Designing a minibinder against a Lichtheimia glutaredoxin-like protein

The target is a glutaredoxin-like protein from Lichtheimia.

Target sequence: MASRAITLTLFSSSTCSLCTTAKDAILKVQKHYPFQLSVVDIHKPECPKEFADKYIFDIPVVHLNDQFLTQHRVKEDKLLDALKKYAATGVVNKIPS

Starting binder sequence: QSLMDKVYKAQKKFVDEAKKEGLSKKEIEIIFQQAFASIIEATEDDEVIELVMESGKVAKEILKDFDNQ

A model of the two together, with the target as the first chain:
Amino acid sequence: MASRAITLTLFSSSTCSLCTTAKDAILKVQKHYPFQLSVVDIHKPECPKEFADKYIFDIPVVHLNDQFLTQHRVKEDKLLDALKKYAATGVVNKIPS
Amino acid sequence: QSLMDKVYKAQKKFVDEAKKEGLSKKEIEIIFQQAFASIIEATEDDEVIELVMESGKVAKEILKDFDNQ
Repeated sequence: MASRAITLTLFSSSTCSLCTTAKDAILKVQKHYPFQLSVVDIHKPECPKEFADKYIFDIPVVHLNDQFLTQHRVKEDKLLDALKKYAATGVVNKIPS
Repeated sequence: QSLMDKVYKAQKKFVDEAKKEGLSKKEIEIIFQQAFASIIEATEDDEVIELVMESGKVAKEILKDFDNQ
């Protein structure tokens, strides 16, 4: 049975200290669990305007395969748990902040 | 609702004064983002975090027509 491909998208900004902390947590989990990470600066044209406008005051925001996962903080153990559940079920379980 | 009315009045006053001082919409957005993030970083109180999120919605409403005012 084919495994589910996972991409995490981190909506961030270069001036956002919480975003730096969240990225560090995601990278630590990535050392032990395979997924692709896409970091998107909400102030750059690569970020869809819909998400830039929606998330400007709530970054960091993380999507799992284009579905909302969590915001403001990333806890390593909660992220790992959500990734395992997604791999097993295909369902994104939002992480409480 | 009275609290968010007070928040609206305070944020509107700040935005109006910042605009008079020549700050762009983007500069004002960065100021709000950093202020909200600082509060969220300093607390684990869900009620405070929810108030910050509601304040963010009010700020978005104020900035919605920034270039038309």

All structures and outcomes described here are computed predictions, and none has been measured in an experiment.

The first variant makes the binder changes I30->Y, A37->M, T43->E and K60->N. Originally, I30 grazes target T15 and H43, A37 rests on target L18, and T43 has a backbone hydrogen bond with target R73. K60 lies against target F57 and bonds to the backbone of target K54. The variant ranks worse, so the starting sequence remains the working design. Y30 and M37 add packing on target T15 and C16, while N60 bonds to the backbone of target D53 instead, and binder Q33 trades target I59 for the backbone of target I56. No single change can be blamed.

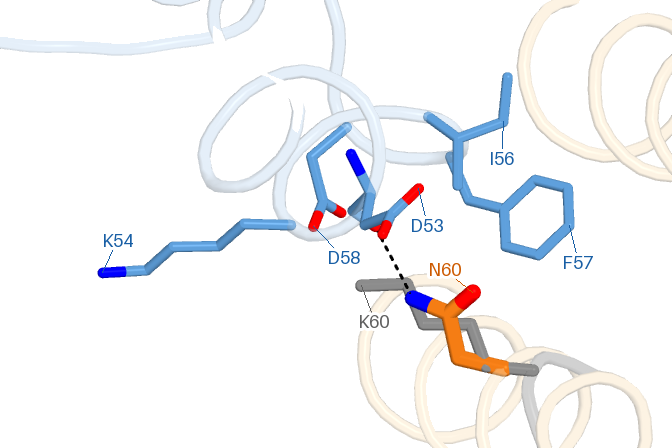
K60->N is shown near target D53, K54 and F57, with the old side chain gray, the new one orange and target residues blue. Each close-up shows one of several predicted models, with close polar atoms joined by dashes; the text follows the consensus of the predictions, so the two can differ.

The change I40->M alters a helix 2 residue that packs against target L18 and H72 and has a backbone hydrogen bond with target R73. It ranks worse. Methionine keeps the other contacts but leaves L18, and losing that hydrophobic packing with nothing in return may be the cost.

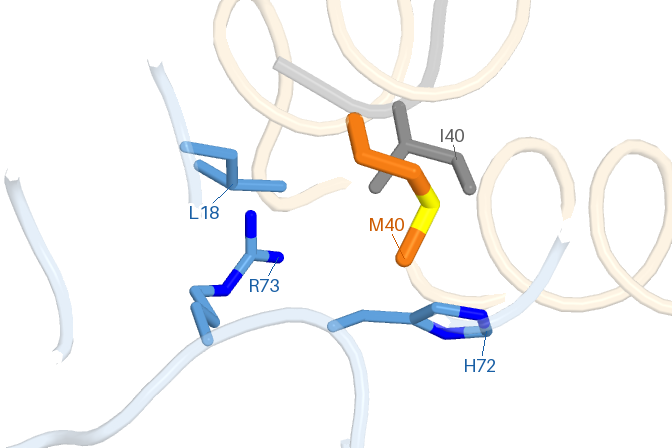
I40->M is shown with target L18, H72 and R73.

Next come E29->Q, I30->K, A37->S and E44->R. In helix 2, E29 rests on target F57, I30 grazes target T15 and H43, and A37 meets target L18; loop residue E44 has no lasting contact. This combination ranks better and becomes the working design. K30 now packs against target H43 and R44 against target R73, while Q29 and S37 touch the target only lightly. The long stems of lysine and arginine may supply enough packing to offset the like charges of the two arginines, though no change is tested alone.

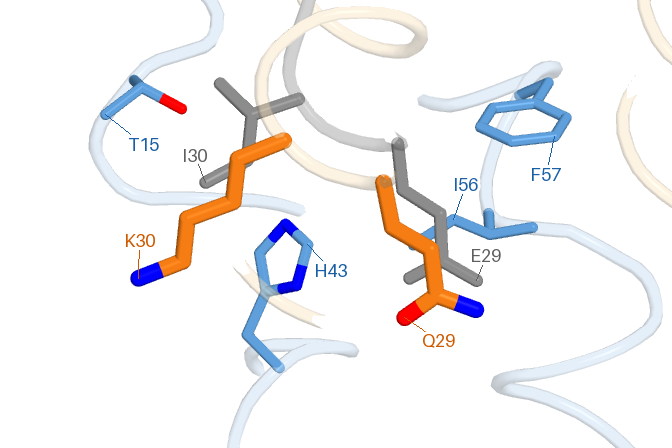
E29->Q and I30->K appear beside target T15, H43, I56 and F57.

F32->I and F36->I replace two helix 2 rings that both lie against target F57. The pair ranks worse. Both isoleucines still reach F57, which suggests that the shape of the packing matters at one or both positions.

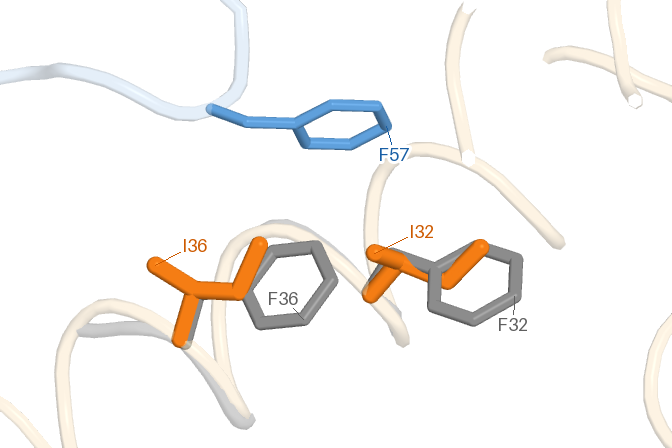
F32->I and F36->I are shown with target F57.

Another variant combines Q34->H, E41->Q, G56->V and A59->G. Q34 hydrogen bonds to target T15, while E41 bonds to target S17, packs against target L18 and has a backbone bond with target R73. In helix 3, G56 skims target F57 and A59 rests on it. The result ranks far worse. No reliable bound arrangement is predicted, so contacts cannot identify the cause.

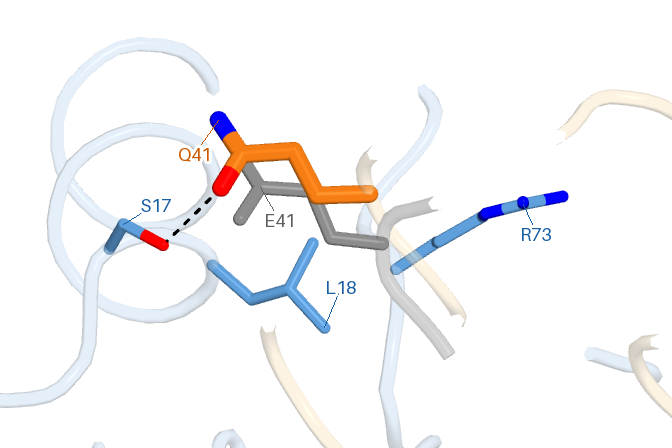
E41->Q is drawn with target S17, L18 and R73.

In helix 3, K60->I and L63->S replace a lysine that touches target F57 and bonds to the backbone of target K54, and a leucine that only brushes F57. This variant ranks far worse, and its placement on the target is uncertain. Isoleucine has no side-chain hydrogen bond donor, which may matter, but so may the loss of the hydrophobic leucine.

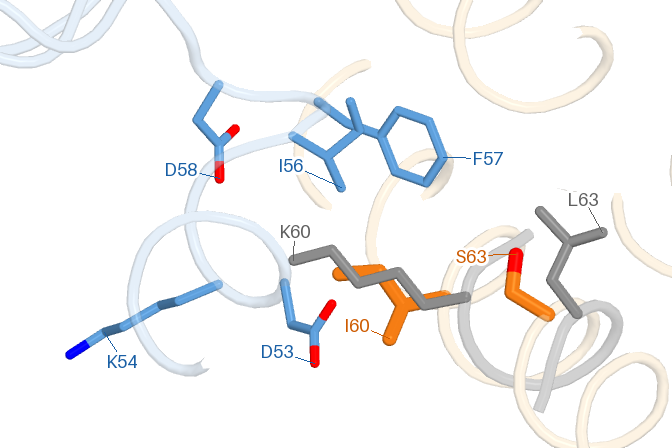
K60->I and L63->S appear near target K54, F57 and D58.

E41->S and T43->Y act around the end of helix 2, where E41 engages target S17, L18 and R73, and T43 has a backbone bond with R73. Together they rank far worse. Y43 preserves its backbone bond, but S41 loses the bond to S17 and hardly reaches L18 or R73. Serine is plausibly too short here, although the tyrosine may share the blame.

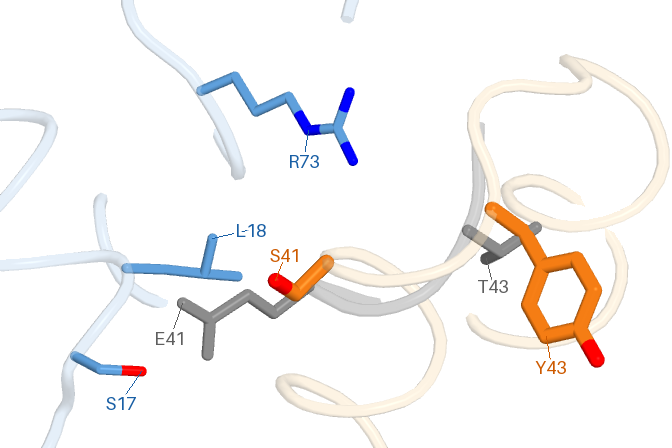
E41->S and T43->Y are shown with target S17, L18 and R73.

G56->L adds a side chain where helix 3 passes lightly over target F57. It ranks far worse, and no dependable complex emerges. A likely reading is that glycine leaves room for the target's ring and leucine fills that room.

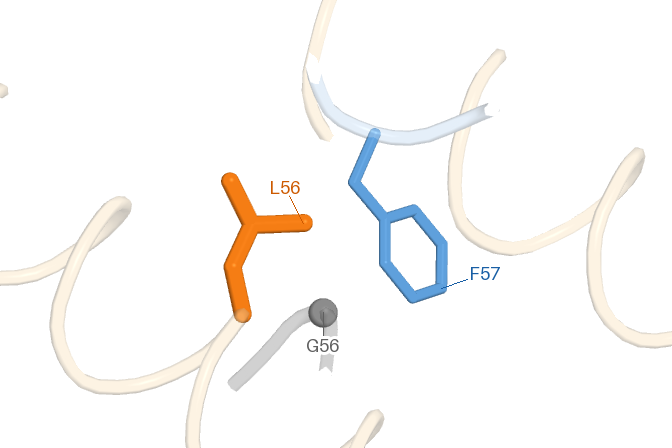
G56->L is shown beside target F57.

I40->N comes with D46->A. I40 packs against target L18 and H72, whereas D46, in helix 3, just grazes target S97. The variant ranks far worse. N40 retains only the backbone bond with target R73, and A46 has no persistent contact. Lost hydrophobic packing at position 40 seems the likelier cause, though the two changes are not separated.

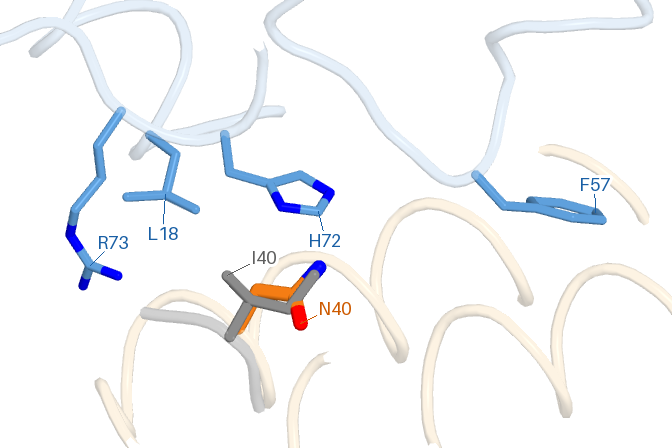
I40->N is drawn among target L18, F57, H72 and R73.

S55->A and G56->R change neighbors in helix 3, of which only G56 touches the target, lightly, at F57. They rank far worse, leaving the binder without a well-defined position. Valine, leucine and arginine at binder position 56 all accompany this result, consistent with a shortage of space, although only leucine is tested alone.

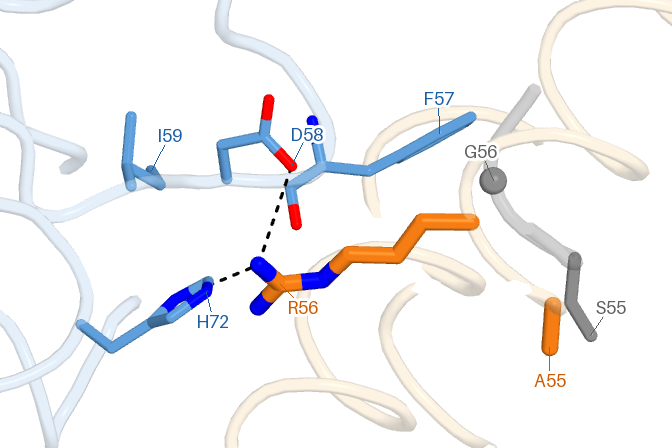
G56->R and S55->A appear near target F57, D58, I59 and H72.

S37->A and R44->E restore two starting residues. S37 lightly touches target C16 and L18, and R44 lies against target R73. The reversal ranks worse. A37 only brushes L18, and E44 scarcely meets R73 despite its opposite charge. At least one of the two earlier changes therefore seems useful, perhaps through the packing of R44.

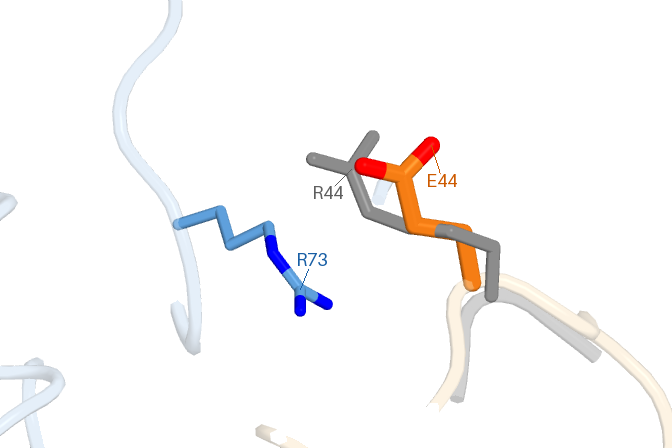
R44->E is shown with target R73.

F36->I is now made alone, replacing a ring that rests on target F57. It ranks far worse. Isoleucine still contacts F57, so the broad aromatic face is probably what this position needs. The milder loss when F32->I accompanied it suggests that binder position 32 has different preferences.

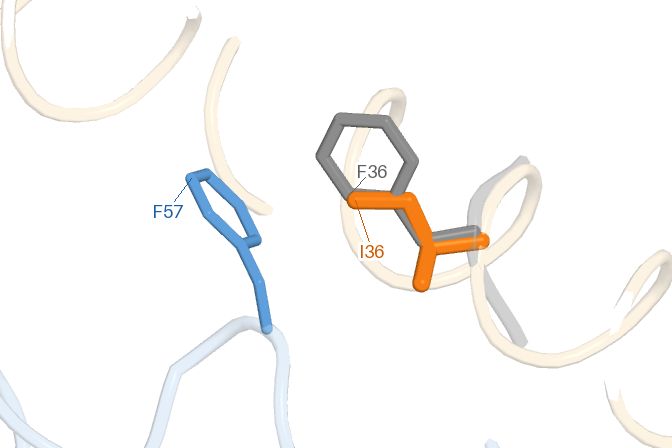
F36->I is drawn beside target F57.

The next variant pairs I40->Y with A59->T. I40 sits against target L18 and H72, and A59 against target F57. It ranks better, and both changes enter the working design. Y40 gives up L18 but keeps H72 and the backbone bond with target R73, and adds a hydrogen bond to target D58. T59 stays on F57, while binder T43 loses its bond with R73. A ring tipped with a hydroxyl may suit this partly polar patch, though threonine could also contribute.

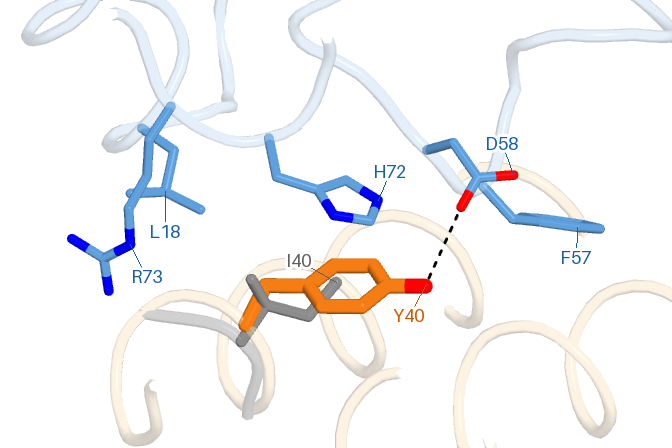
I40->Y is shown among target L18, D58, H72 and R73.

Q33->V, Y40->R, E41->T and K60->L are made together. Q33 packs against target I56, F57 and I59, while Y40, E41 and K60 hydrogen bond to target D58, S17 and the K54 backbone, respectively. The set ranks far worse and yields no trustworthy complex. Disturbing several polar contacts at once may be responsible.

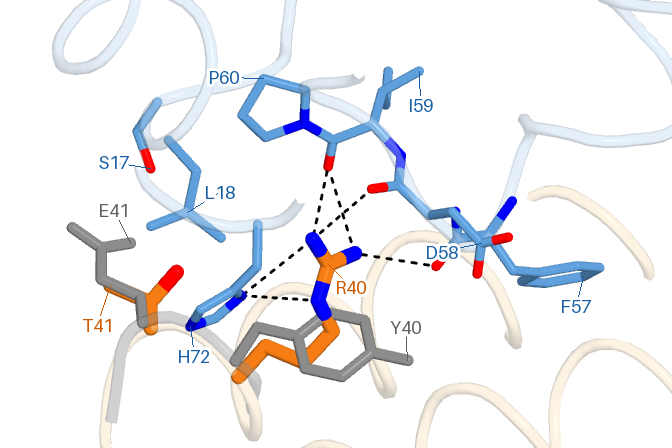
Y40->R and E41->T appear with target S17, L18, D58 and H72.

Q33->N shortens by one carbon the helix 2 side chain that meets target I56, F57 and I59. This ranks far worse. Asparagine touches target H43 and F57 and bonds to the I56 backbone, but no longer packs against I56 or I59. Glutamine's reach appears to matter, since the amide group is retained.

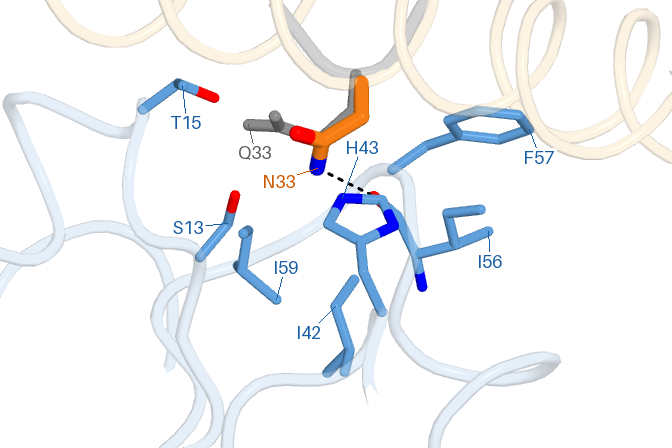
Q33->N is drawn among target H43, I56, F57 and I59.

K26->E and M53->S replace a helix 2 lysine that currently has no stable target contact and a helix 3 methionine that rests on target H72. The variant ranks far worse. E26 also stays clear of the target, while S53 leaves H72 and merely grazes target D58, and binder Y40 loses its bond to D58. Methionine may both cover H72 and support the tyrosine, though an effect of the charge reversal cannot be excluded.

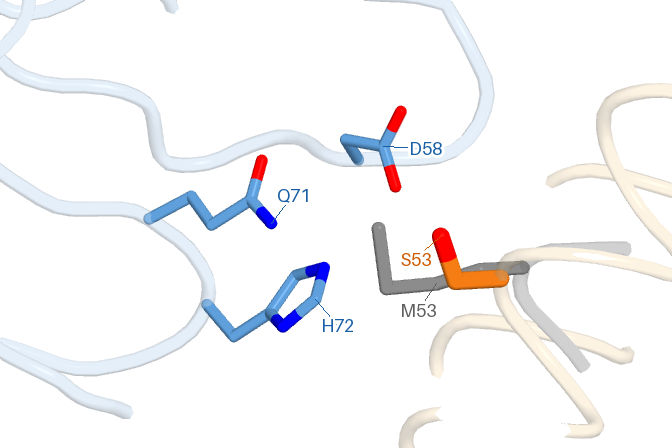
M53->S is shown with target D58, Q71 and H72.

F32->M exchanges a ring lying against target F57 for a flexible hydrophobic chain. It ranks better and joins the working design. M32 keeps the F57 contact, and neighboring binder Q33 gains hydrogen bonds to target S13 and H43, along with packing on H43. Methionine may give the glutamine freedom to settle into a closer fit.

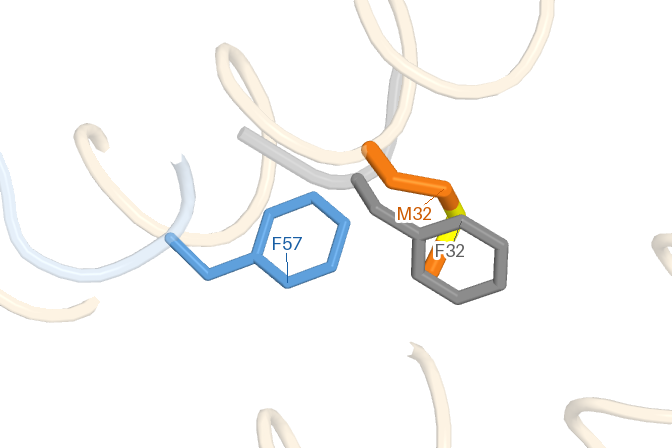
F32->M appears beside target F57.

E41->Y replaces the glutamate that bonds to target S17, packs against target L18 and has a backbone bond with target R73. The change ranks far worse. Tyrosine keeps only the L18 contact, and contacts shift farther along the helix, where binder Q33 loses its bond to target S13. As with serine at this position, packing or light contact apparently cannot replace glutamate's hydrogen bonds.

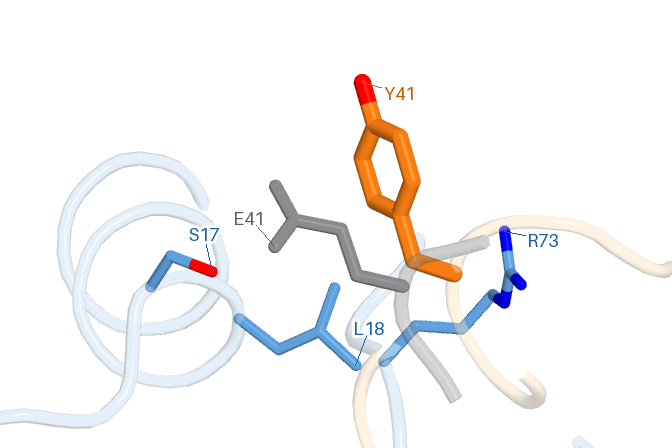
E41->Y is drawn with target S17, L18 and R73.

Y40->R and T59->S alter the tyrosine that engages target D58, H72 and R73 and the threonine resting on target F57. The pair ranks far worse. Yet R40 forms a salt bridge with D58, packs against target L18 and H72, and bonds to H72 and the F57 backbone. S59 stays on F57, and binder K60 also gains a salt bridge with D58. These gains do not explain the outcome; one possible cost is that binder Q33 loses its hold on target S13 and H43.

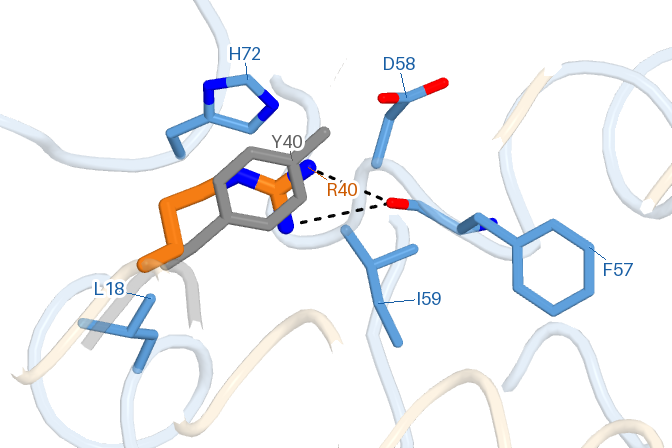
Y40->R is shown among target L18, F57, D58 and H72.

The best design overall carries E29->Q, I30->K, F32->M, A37->S, I40->Y, E44->R and A59->T. It ranks far better than the starting binder, and its interface is predicted with confidence.

Final binder sequence: QSLMDKVYKAQKKFVDEAKKEGLSKKEIQKIMQQAFSSIYEATRDDEVIELVMESGKVTKEILKDFDNQ

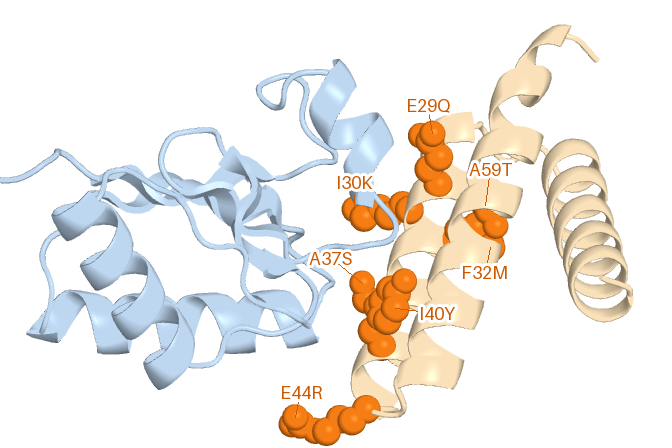
The whole final complex shows the target in pale blue and the binder in pale orange, with side chains that differ from the start as orange spheres.

The predictions favor a binder that surrounds target F57 with an aromatic F36, a flexible hydrophobic M32, a compact T59 and a long K60 that also reaches the backbone of target K54, while binder G56 apparently leaves space. Along helix 2 they favor polar side chains of suitable length: Q33 for target S13, H43, I56 and I59, Q34 for target T15, and E41 for target S17 and L18. Binder Y40 and M53 cover target H72, with the tyrosine also bonding to target D58. At the edges, binder Q29, K30 and R44 rest on target I56, H43 and R73, respectively.

The evidence is most direct for binder M32, Q33, F36, E41 and G56, each tested by a single change; the other preferences rest mainly on grouped changes. The predictions argue against adding bulk at binder position 56, shortening 33 or 53, removing the ring at 36, or giving up the hydrogen bonds at 41. They also caution against choosing by charge alone, since the variants that introduce arginine opposite target D58 or glutamate opposite target R73 rank below the designs they come from.